Tuning a nanobody against an Arsenophonus YdaS family protein

The target was a YdaS family helix-turn-helix protein from Arsenophonus.

Target sequence: MERQTKEKIMSRYTQAEIANYFGCKQQSVAQWLSRSIPSQRVIPLCEMLKWNITPHELRPDIYPNPTDGIPADKQNTI

Starting nanobody, numbered sequentially along the chain: QVQLQESGGGLVQAGGSLRLSCAASGSVSSLNDTGWYRQAPGKQREFVAISHSGRIYYAGSVKGRFTISRDNAKNTVYLQMNSLEPEDTAVYYCNVLVGEEEYWGQGTQVTVSA

Predicted complex (target, then binder):
């Protein structure tokens, strides 16, 4: 995971808080932050973060365009 | 220790339907986190549909035409594809998350002719 993206996530929640949200172990979240988040957890994590992080920022290999995975009503959140 | 086998791909005319299946075998405890992705020639792999603990998300290009589902008794994930278009031509991959380990299938070719 890119350093800037990791810093955005950690500015809002601890690894323990993210793990509690998903019902998984904190060490799983640590692995996501050091390597990559599983494909099925990308959009739910973006929802948890209220779309302040995009699917493209988390997994550009499966969300290649900047707005991929973002609901149409969230793409204009002024 | 999970193996995935996709099936149901093939050649279909535009406007047609296909149902893809992804059978999971091995140490499968639950299929609460599943997904379908696709890769067309010369393009990056892209999101199609995911299911996360009963919440379902679709790519905008397939919403209303494709439906992800599962059968827990068979440990199988499905993708029903209706109103197929030539732009849907790709290799389709299923994946699952079991014990926080991500497993990918080998892919099944879907070809939609005009």
């Amino acid at each position: 995971m890119e350093r800037q993206t990791k810093e955005k996530i950690m500015s809002r929640y601890t690894q323990a808080e993210i793990a509690n949200y998903f019902g998984c172990k904190q060490q799983s979240v640590a692995q996501w932050l050091s390597r990559s988040i599983p494909s099925q957890r990308v959009i739910p994590l973006c929802e948890m973060l209220k779309w302040n992080i995009t699917p493209h920022e988390l997994r550009p290999d499966i969300y290649p365009n900047p707005t991929d995975g973002i609901p149409a009503d969230k793409q204009n959140t002024i | 220790q999970v193996q995935l086998q996709e099936s149901g791909g093939g050649l279909v005319q535009a406007g047609g339907s296909l149902r893809l299946s992804c059978a999971a075998s091995g140490s499968v405890s639950s299929l609460n986190d599943t997904g379908w992705y696709r890769q067309a020639p010369g393009k990056q792999r892209e999101f199609v549909a995911i299911s996360h603990s009963g919440r379902i998300y679709y790519a905008g290009s397939v919403k209303g035409r494709f439906t992800i589902s599962r059968d827990n008794a068979k440990n199988t994930v499905y993708l029903q594809m209706n109103s197929l278009e030539p732009e849907d031509t790709a290799v389709y991959y299923c994946n699952v998350l079991v014990g926080e380990e991500e497993y990918w299938g080998q892919g099944t070719q879907v070809t939609v002719s005009a």

None of these binders was made or tested; all structures and outcomes were computed.

Step 1 was His52Asp+Glu100Gln+Glu102Leu. In the binder's CDR2 loop, His52 lay against the target's Phe22, Arg41 and Pro44. In CDR3, Glu100 formed a salt bridge with target Arg41, and Glu102 hydrogen-bonded to target Ser39. The predicted verdict was a greatly impaired binder. No reliable pose emerged, so lost polar contacts were only a possible cause. The starting design remained the template, the running best on which swaps were made.

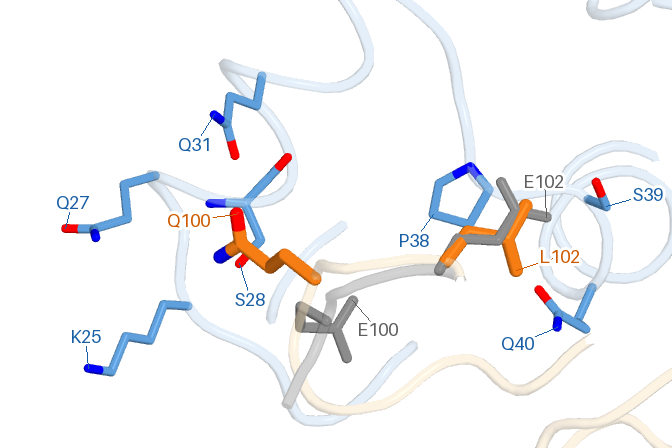
Glu102Leu and Glu100Gln overlaid on the earlier pose near target Ser28, Pro38 and Ser39, with old side chains gray, new ones orange and target residues blue. The close-ups each come from a single predicted structure, whose polar contacts are dashed; the text counts only contacts that most of the models share.

Step 2, Tyr57Asp+Leu97Gln, changed a CDR2 tyrosine that covered target Ile43 and Pro44 and hydrogen-bonded to Glu47, and a CDR3 leucine resting on target Pro38 and Arg41. With these swaps, the modelled complex seemed far more loosely bound. The binder could not be placed confidently. Plausibly, nonpolar packing was lost and the aspartate repelled target Glu47.

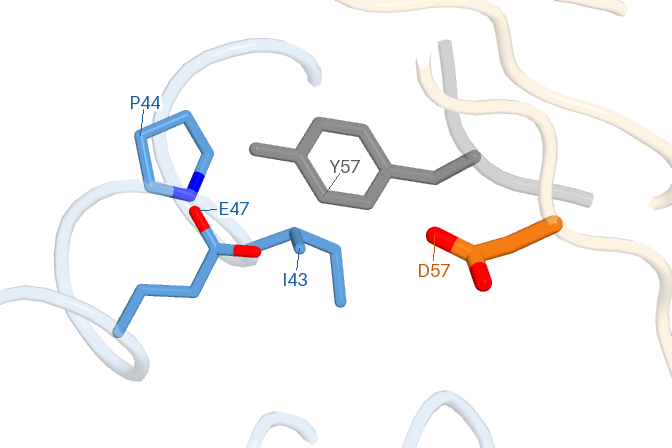
Tyr57Asp beside target Ile43, Pro44 and Glu47.

Step 3 modified CDR2 through Arg55Asn+Tyr57Thr. Both old residues held target Glu47, the arginine by a salt bridge. Predicted affinity fell. Asn55 found no steady partner and Thr57 reached only target Ile43, suggesting that the shorter side chains left the glutamate unpaired.

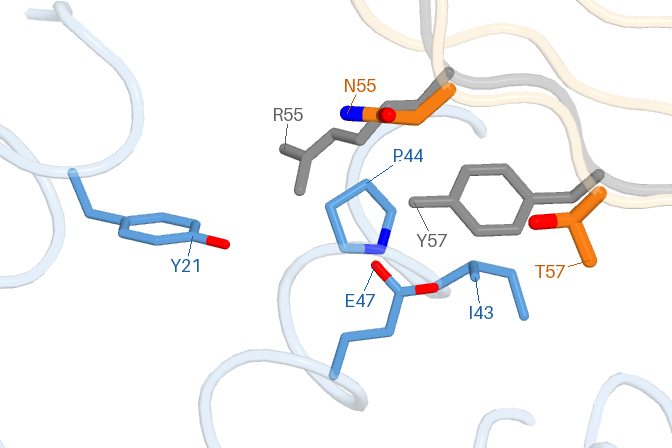
Tyr57Thr and Arg55Asn near target Ile43, Pro44 and Glu47.

Step 4 was Ile50Val+Leu97Asp. Ile50, in CDR2, touched target Gln40 and Ile43, while Leu97 covered target Pro38 and Arg41. The computed verdict was a much weaker binder. There was no trustworthy pose to inspect, though burying a charge in place of leucine may have been costly.

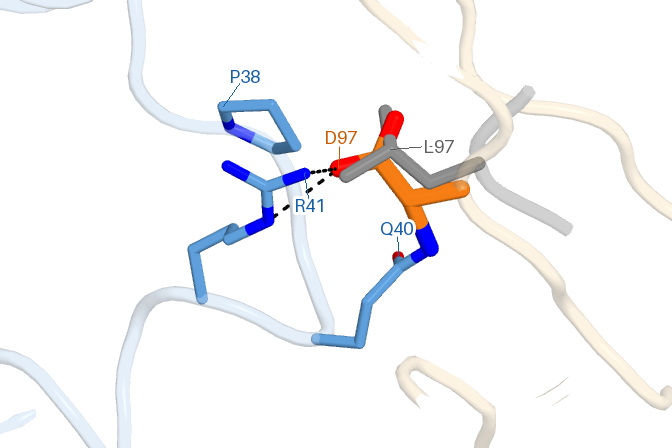
Leu97Asp beside target Pro38, Gln40 and Arg41.

Step 5, Arg55Ile+Tyr57Lys, again replaced the partners of target Glu47. The predicted complex seemed more loosely bound. Lys57 touched target Ile43 and bridged to Glu47, while Ile55 made no lasting contact. A lone lysine apparently could not replace the arginine and tyrosine together.

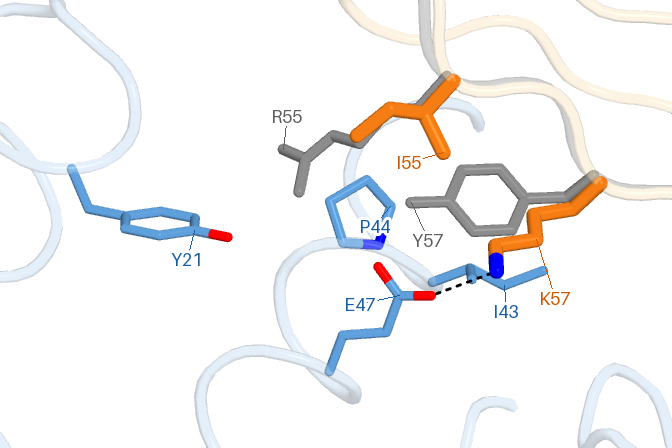
Tyr57Lys and Arg55Ile near target Ile43, Pro44 and Glu47.

Step 6 introduced Gly35Tyr+Arg55Leu. Gly35, in CDR1, grazed target Gln40, and Arg55 paired with target Glu47. Expected affinity fell sharply, and no dependable pose was found. A ring may not have fitted where glycine sat, compounding the loss of the salt bridge.

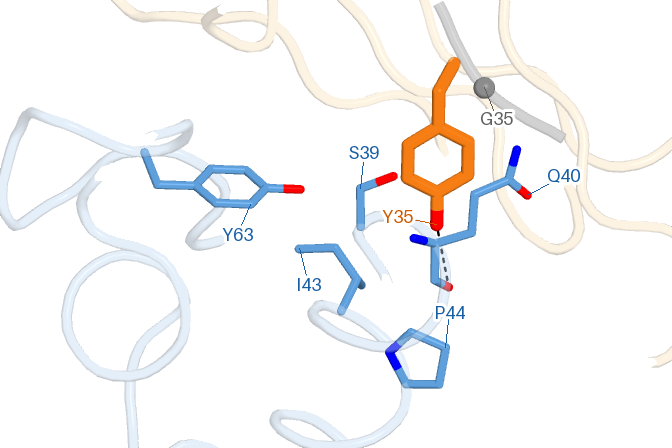
Gly35Tyr among target Ser39, Gln40, Ile43 and Tyr63.

Step 7 was Thr34His+Ile50Tyr+Asn95Leu. All three sites bordered target Gln40: Thr34 of CDR1 brushed it, Ile50 leaned on it, and Asn95 of CDR3 hydrogen-bonded to it and to target Ser39. The predicted verdict was a severely impaired binder. Its placement was uncertain, but crowding and lost hydrogen bonds were reasonable suspects.

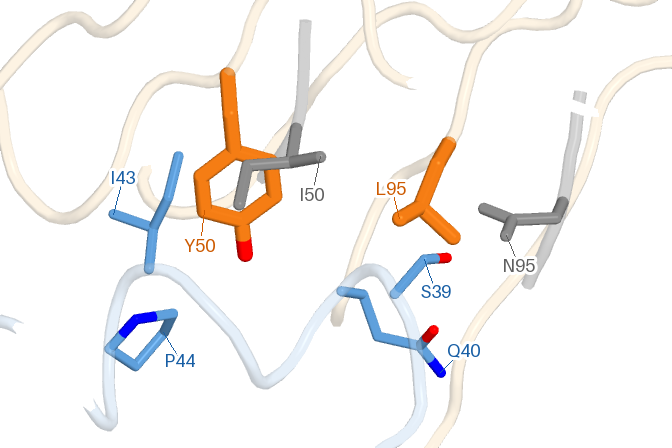
Ile50Tyr and Asn95Leu near target Ser39, Gln40 and Ile43.

Step 8 was Asp33Asn+His52Thr. Asp33, in CDR1, touched target Gln40 and bridged to Arg41; His52 met target Phe22, Arg41 and Pro44. The modelled complex seemed more tightly bound, and this variant became the template. Asn33 kept only target Gln40 and Thr52 only target Pro44, while the binder's framework Glu46 gained contact with target Pro64. These changes, mostly losses, did not readily explain the improvement.

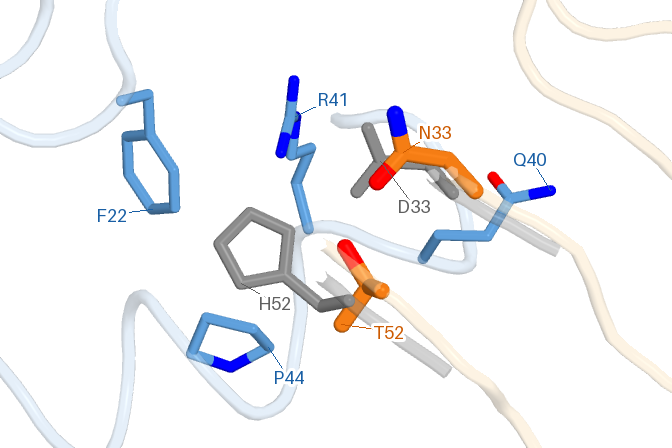
His52Thr and Asp33Asn near target Phe22, Gln40, Arg41 and Pro44.

Step 9 modified the binder through Thr34Ser+Asn95Glu. Thr34 scarcely reached target Gln40, and Asn95 hydrogen-bonded to target Ser39 and Gln40. Predicted affinity rose, and both swaps joined the template. Glu95 preserved those bonds, and Ser34 and Thr52 gained backbone-mediated hydrogen bonds with target Gln40. A closer fit around that glutamine probably outweighed contacts lost elsewhere with target Ser28 and Ser39.

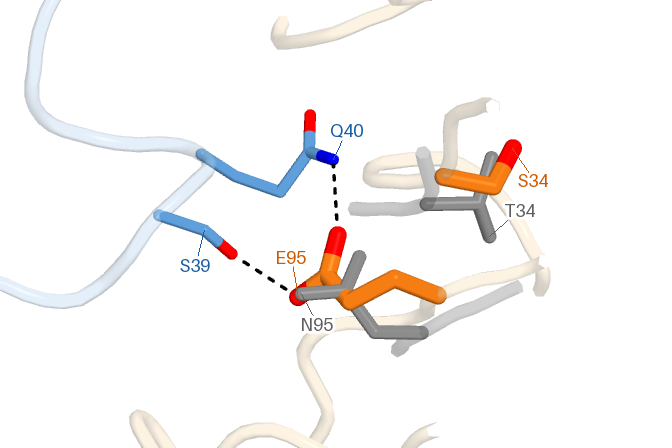
Asn95Glu and Thr34Ser beside target Ser39 and Gln40.

Step 10 was Asn32Asp+Arg55Lys. Asn32, in CDR1, had no stable contact, while Arg55 bridged to target Glu47. The computed verdict was a roughly equivalent binder, so the template stayed. Asp32 remained unengaged and Lys55 kept the bridge, suggesting that either positive side chain could serve.

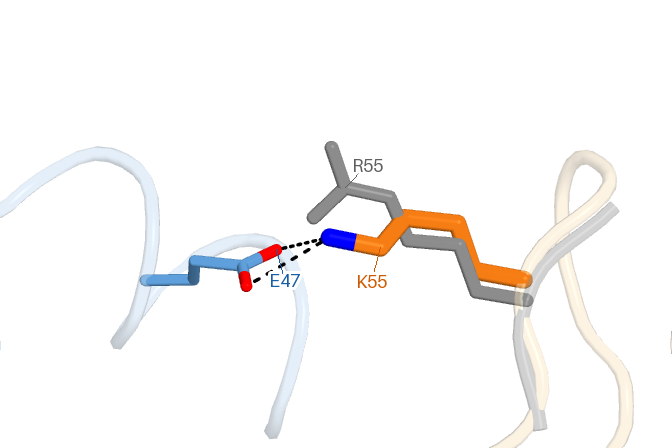
Arg55Lys beside target Glu47.

Step 11 was Ser53Arg+Leu97Met+Gly99Asp. Ser53, in CDR2, skimmed target Arg41; Leu97 covered target Pro38, Gln40 and Arg41; Gly99, in CDR3, had no steady partner. The predicted complex seemed more tightly bound, and all three swaps entered the template. Arg53 lay along target Tyr21, Phe22 and Pro44 and hydrogen-bonded to the Tyr21 backbone. Met97 kept the leucine's partners, Asp99 stayed free, and Thr52 let go of target Gln40. The arginine's reach was the likeliest benefit, despite the like charge of target Arg41 nearby, but it was not tested alone.

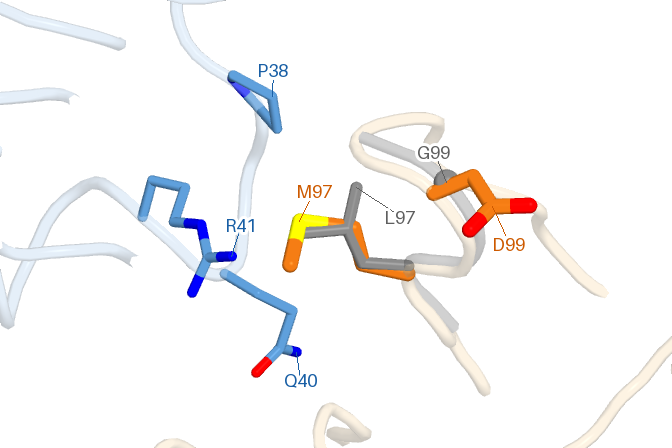
Leu97Met and Gly99Asp with target Pro38, Gln40 and Arg41.

Step 12 introduced Ile50Pro+Arg53Val+Tyr57Ser. Ile50 and Tyr57 shared target Ile43, and Arg53 covered the patch around target Tyr21. Expected affinity fell steeply. Pro50 and Ser57 made only glancing contact, Val53 had no steady partner, and some framework packing vanished. The smaller side chains probably left CDR2 with little grip.

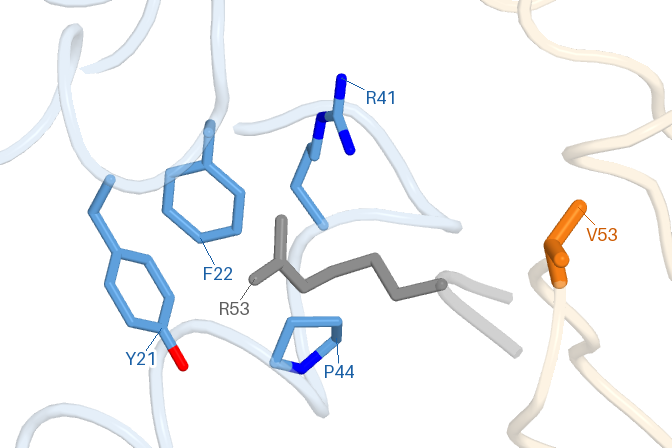
Arg53Val near target Tyr21, Phe22, Arg41 and Pro44.

Step 13 was Glu95Thr+Glu100Tyr+Glu102Gln. Glu95 bonded to target Ser39 and Gln40, while Glu100 and Glu102 bridged to target Arg41 and Arg59, respectively. The predicted verdict was a greatly impaired binder. No convincing pose resulted; stripping CDR3 of the acids facing those arginines was a plausible cause.

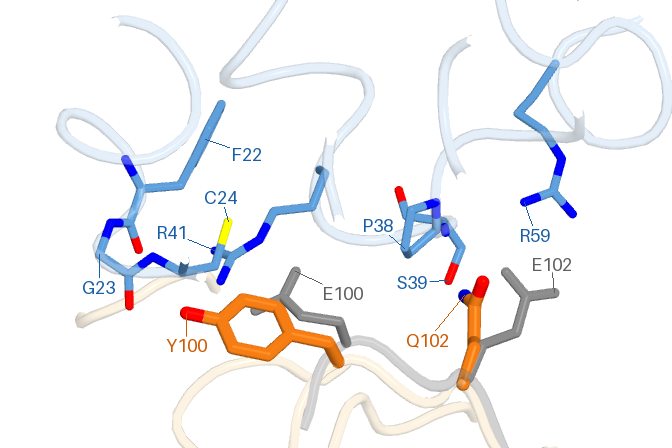
Glu100Tyr and Glu102Gln overlaid on the earlier pose near target Cys24, Ser39, Arg41 and Arg59.

Step 14, Arg55Met+Glu102Met, replaced the salt-bridge partners of target Glu47 and Arg59. The modelled complex seemed far more loosely bound. Met55 hardly reached target Glu47, and Met102 settled against target Pro38 and Gln40 without the old bond to the Ser39 backbone. Nonpolar contact appeared a poor substitute for paired charges.

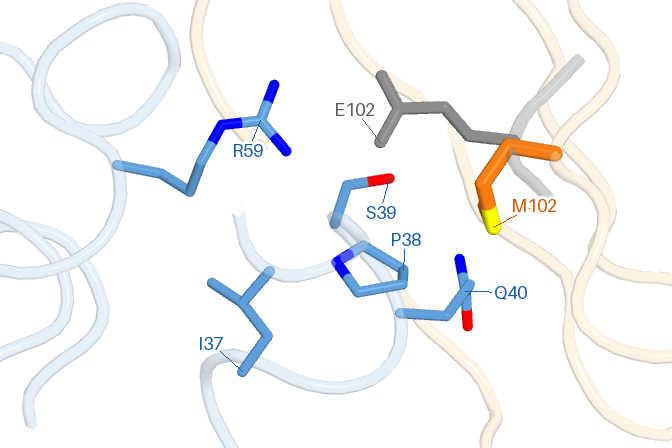
Glu102Met among target Pro38, Ser39, Gln40 and Arg59.

Step 15 modified the binder through Gly35Thr+Tyr57Phe. Gly35 lay at the edge of target Gln40, and Tyr57 touched target Ile43 and hydrogen-bonded to Glu47. Computed affinity fell markedly. The binder shifted, with Thr35 bonding to target Ser39 and Gln40 and Phe57 moving to target Ile62, Tyr63, Pro64 and Asp68. Added bulk at position 35, the missing hydroxyl at 57, or both may have displaced it.

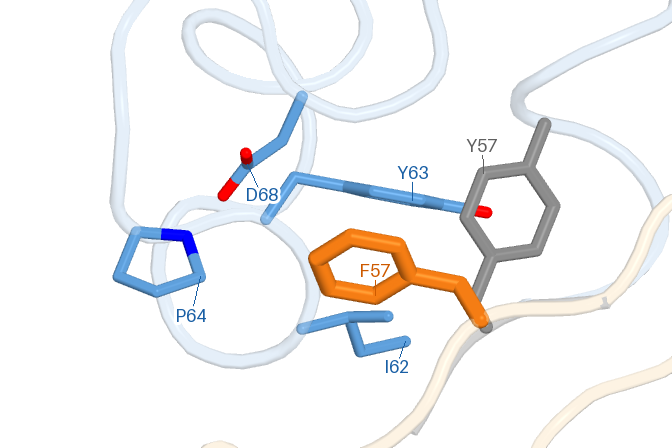
Tyr57Phe near target Ile62, Tyr63, Pro64 and Asp68, with the old binder overlaid on the new pose.

Step 16 was Arg53Gly+Glu95Asn+Met97Leu. Arg53 held the patch around target Tyr21, Glu95 bonded to target Ser39 and Gln40, and Met97 covered target Pro38, Gln40 and Arg41. The predicted verdict was an impaired binder. Gly53 lost the patch, Asn95 bonded only to target Gln40, and Leu97 kept the same partners, pointing tentatively to the first two swaps.

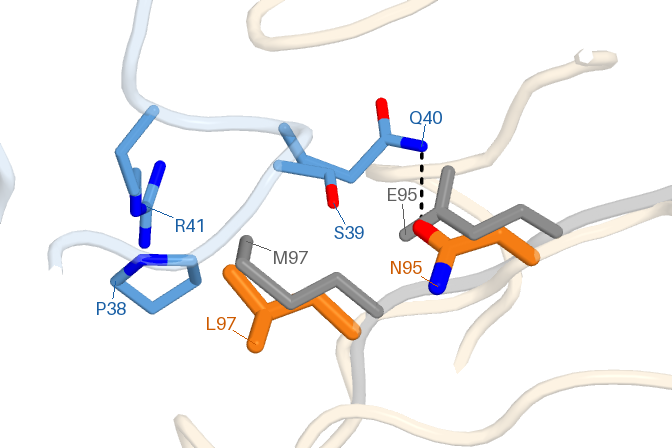
Met97Leu and Glu95Asn beside target Pro38, Ser39, Gln40 and Arg41.

Step 17, Arg53Thr+Glu95Asn, altered the same contacts with target Tyr21, Ser39 and Gln40 but retained the binder's Met97. The modelled complex seemed more loosely bound. Thr53 merely brushed target Arg41, and Asn95 bonded only to target Gln40. The methionine apparently could not offset those losses.

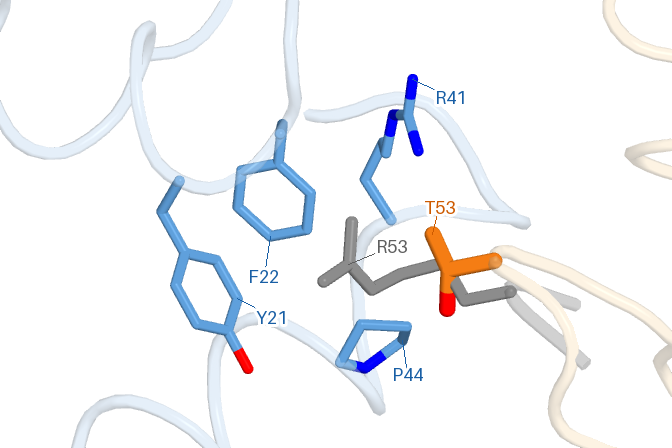
Arg53Thr near target Tyr21, Phe22, Arg41 and Pro44.

Step 18 introduced Arg53Gly+Glu95Asn, again replacing the arginine on target Tyr21 and the glutamate on target Ser39 and Gln40. Predicted affinity fell. Asn95 kept both hydrogen-bond partners this time, while Gly53 had no lasting contact. That strengthened the case for Arg53, although the two swaps were not separated.

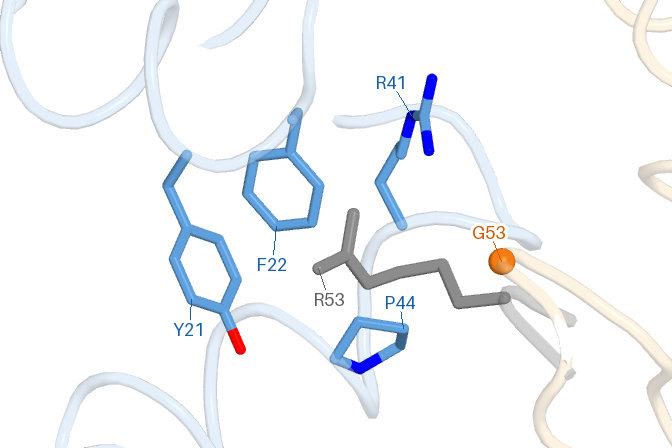
Arg53Gly near target Tyr21, Phe22, Arg41 and Pro44.

The best design was the template from step 11, carrying Asp33Asn+Thr34Ser+His52Thr+Ser53Arg+Asn95Glu+Leu97Met+Gly99Asp. It was predicted to bind far better than the start, with a confidently modelled interface.

Final sequence: QVQLQESGGGLVQAGGSLRLSCAASGSVSSLNNSGWYRQAPGKQREFVAISTRGRIYYAGSVKGRFTISRDNAKNTVYLQMNSLEPEDTAVYYCEVMVDEEEYWGQGTQVTVSA

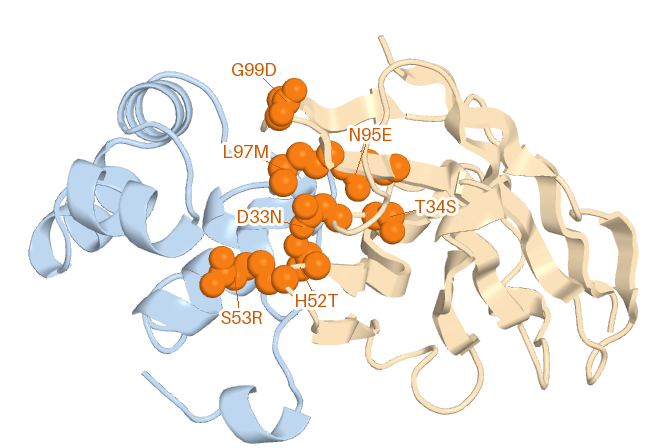
The whole final complex, with the target pale blue, the binder pale orange and side chains that differ from the start as orange spheres.

Because swaps always came in groups, each position's preference remained an inference. In the binder's CDR2, the predictions favored Ile50 against target Gln40 and Ile43, a long Arg53 reaching target Tyr21 and Phe22, and Tyr57 plus arginine or lysine at 55 to hold target Glu47. In CDR3, they favored a hydrogen-bonding Glu95 at target Ser39 and Gln40, methionine or leucine at 97 over target Pro38, and glutamates at 100 and 102 facing target Arg41 and Arg59. Compact polar residues suited binder positions 33, 34 and 52, while unchanged framework residues, notably Phe47, covered the target from Ile62 to Pro64. The predictions disfavored enlarging the binder's Gly35, making position 97 polar, replacing Tyr57, shortening Arg53, or removing the charges at 55, 100 and 102.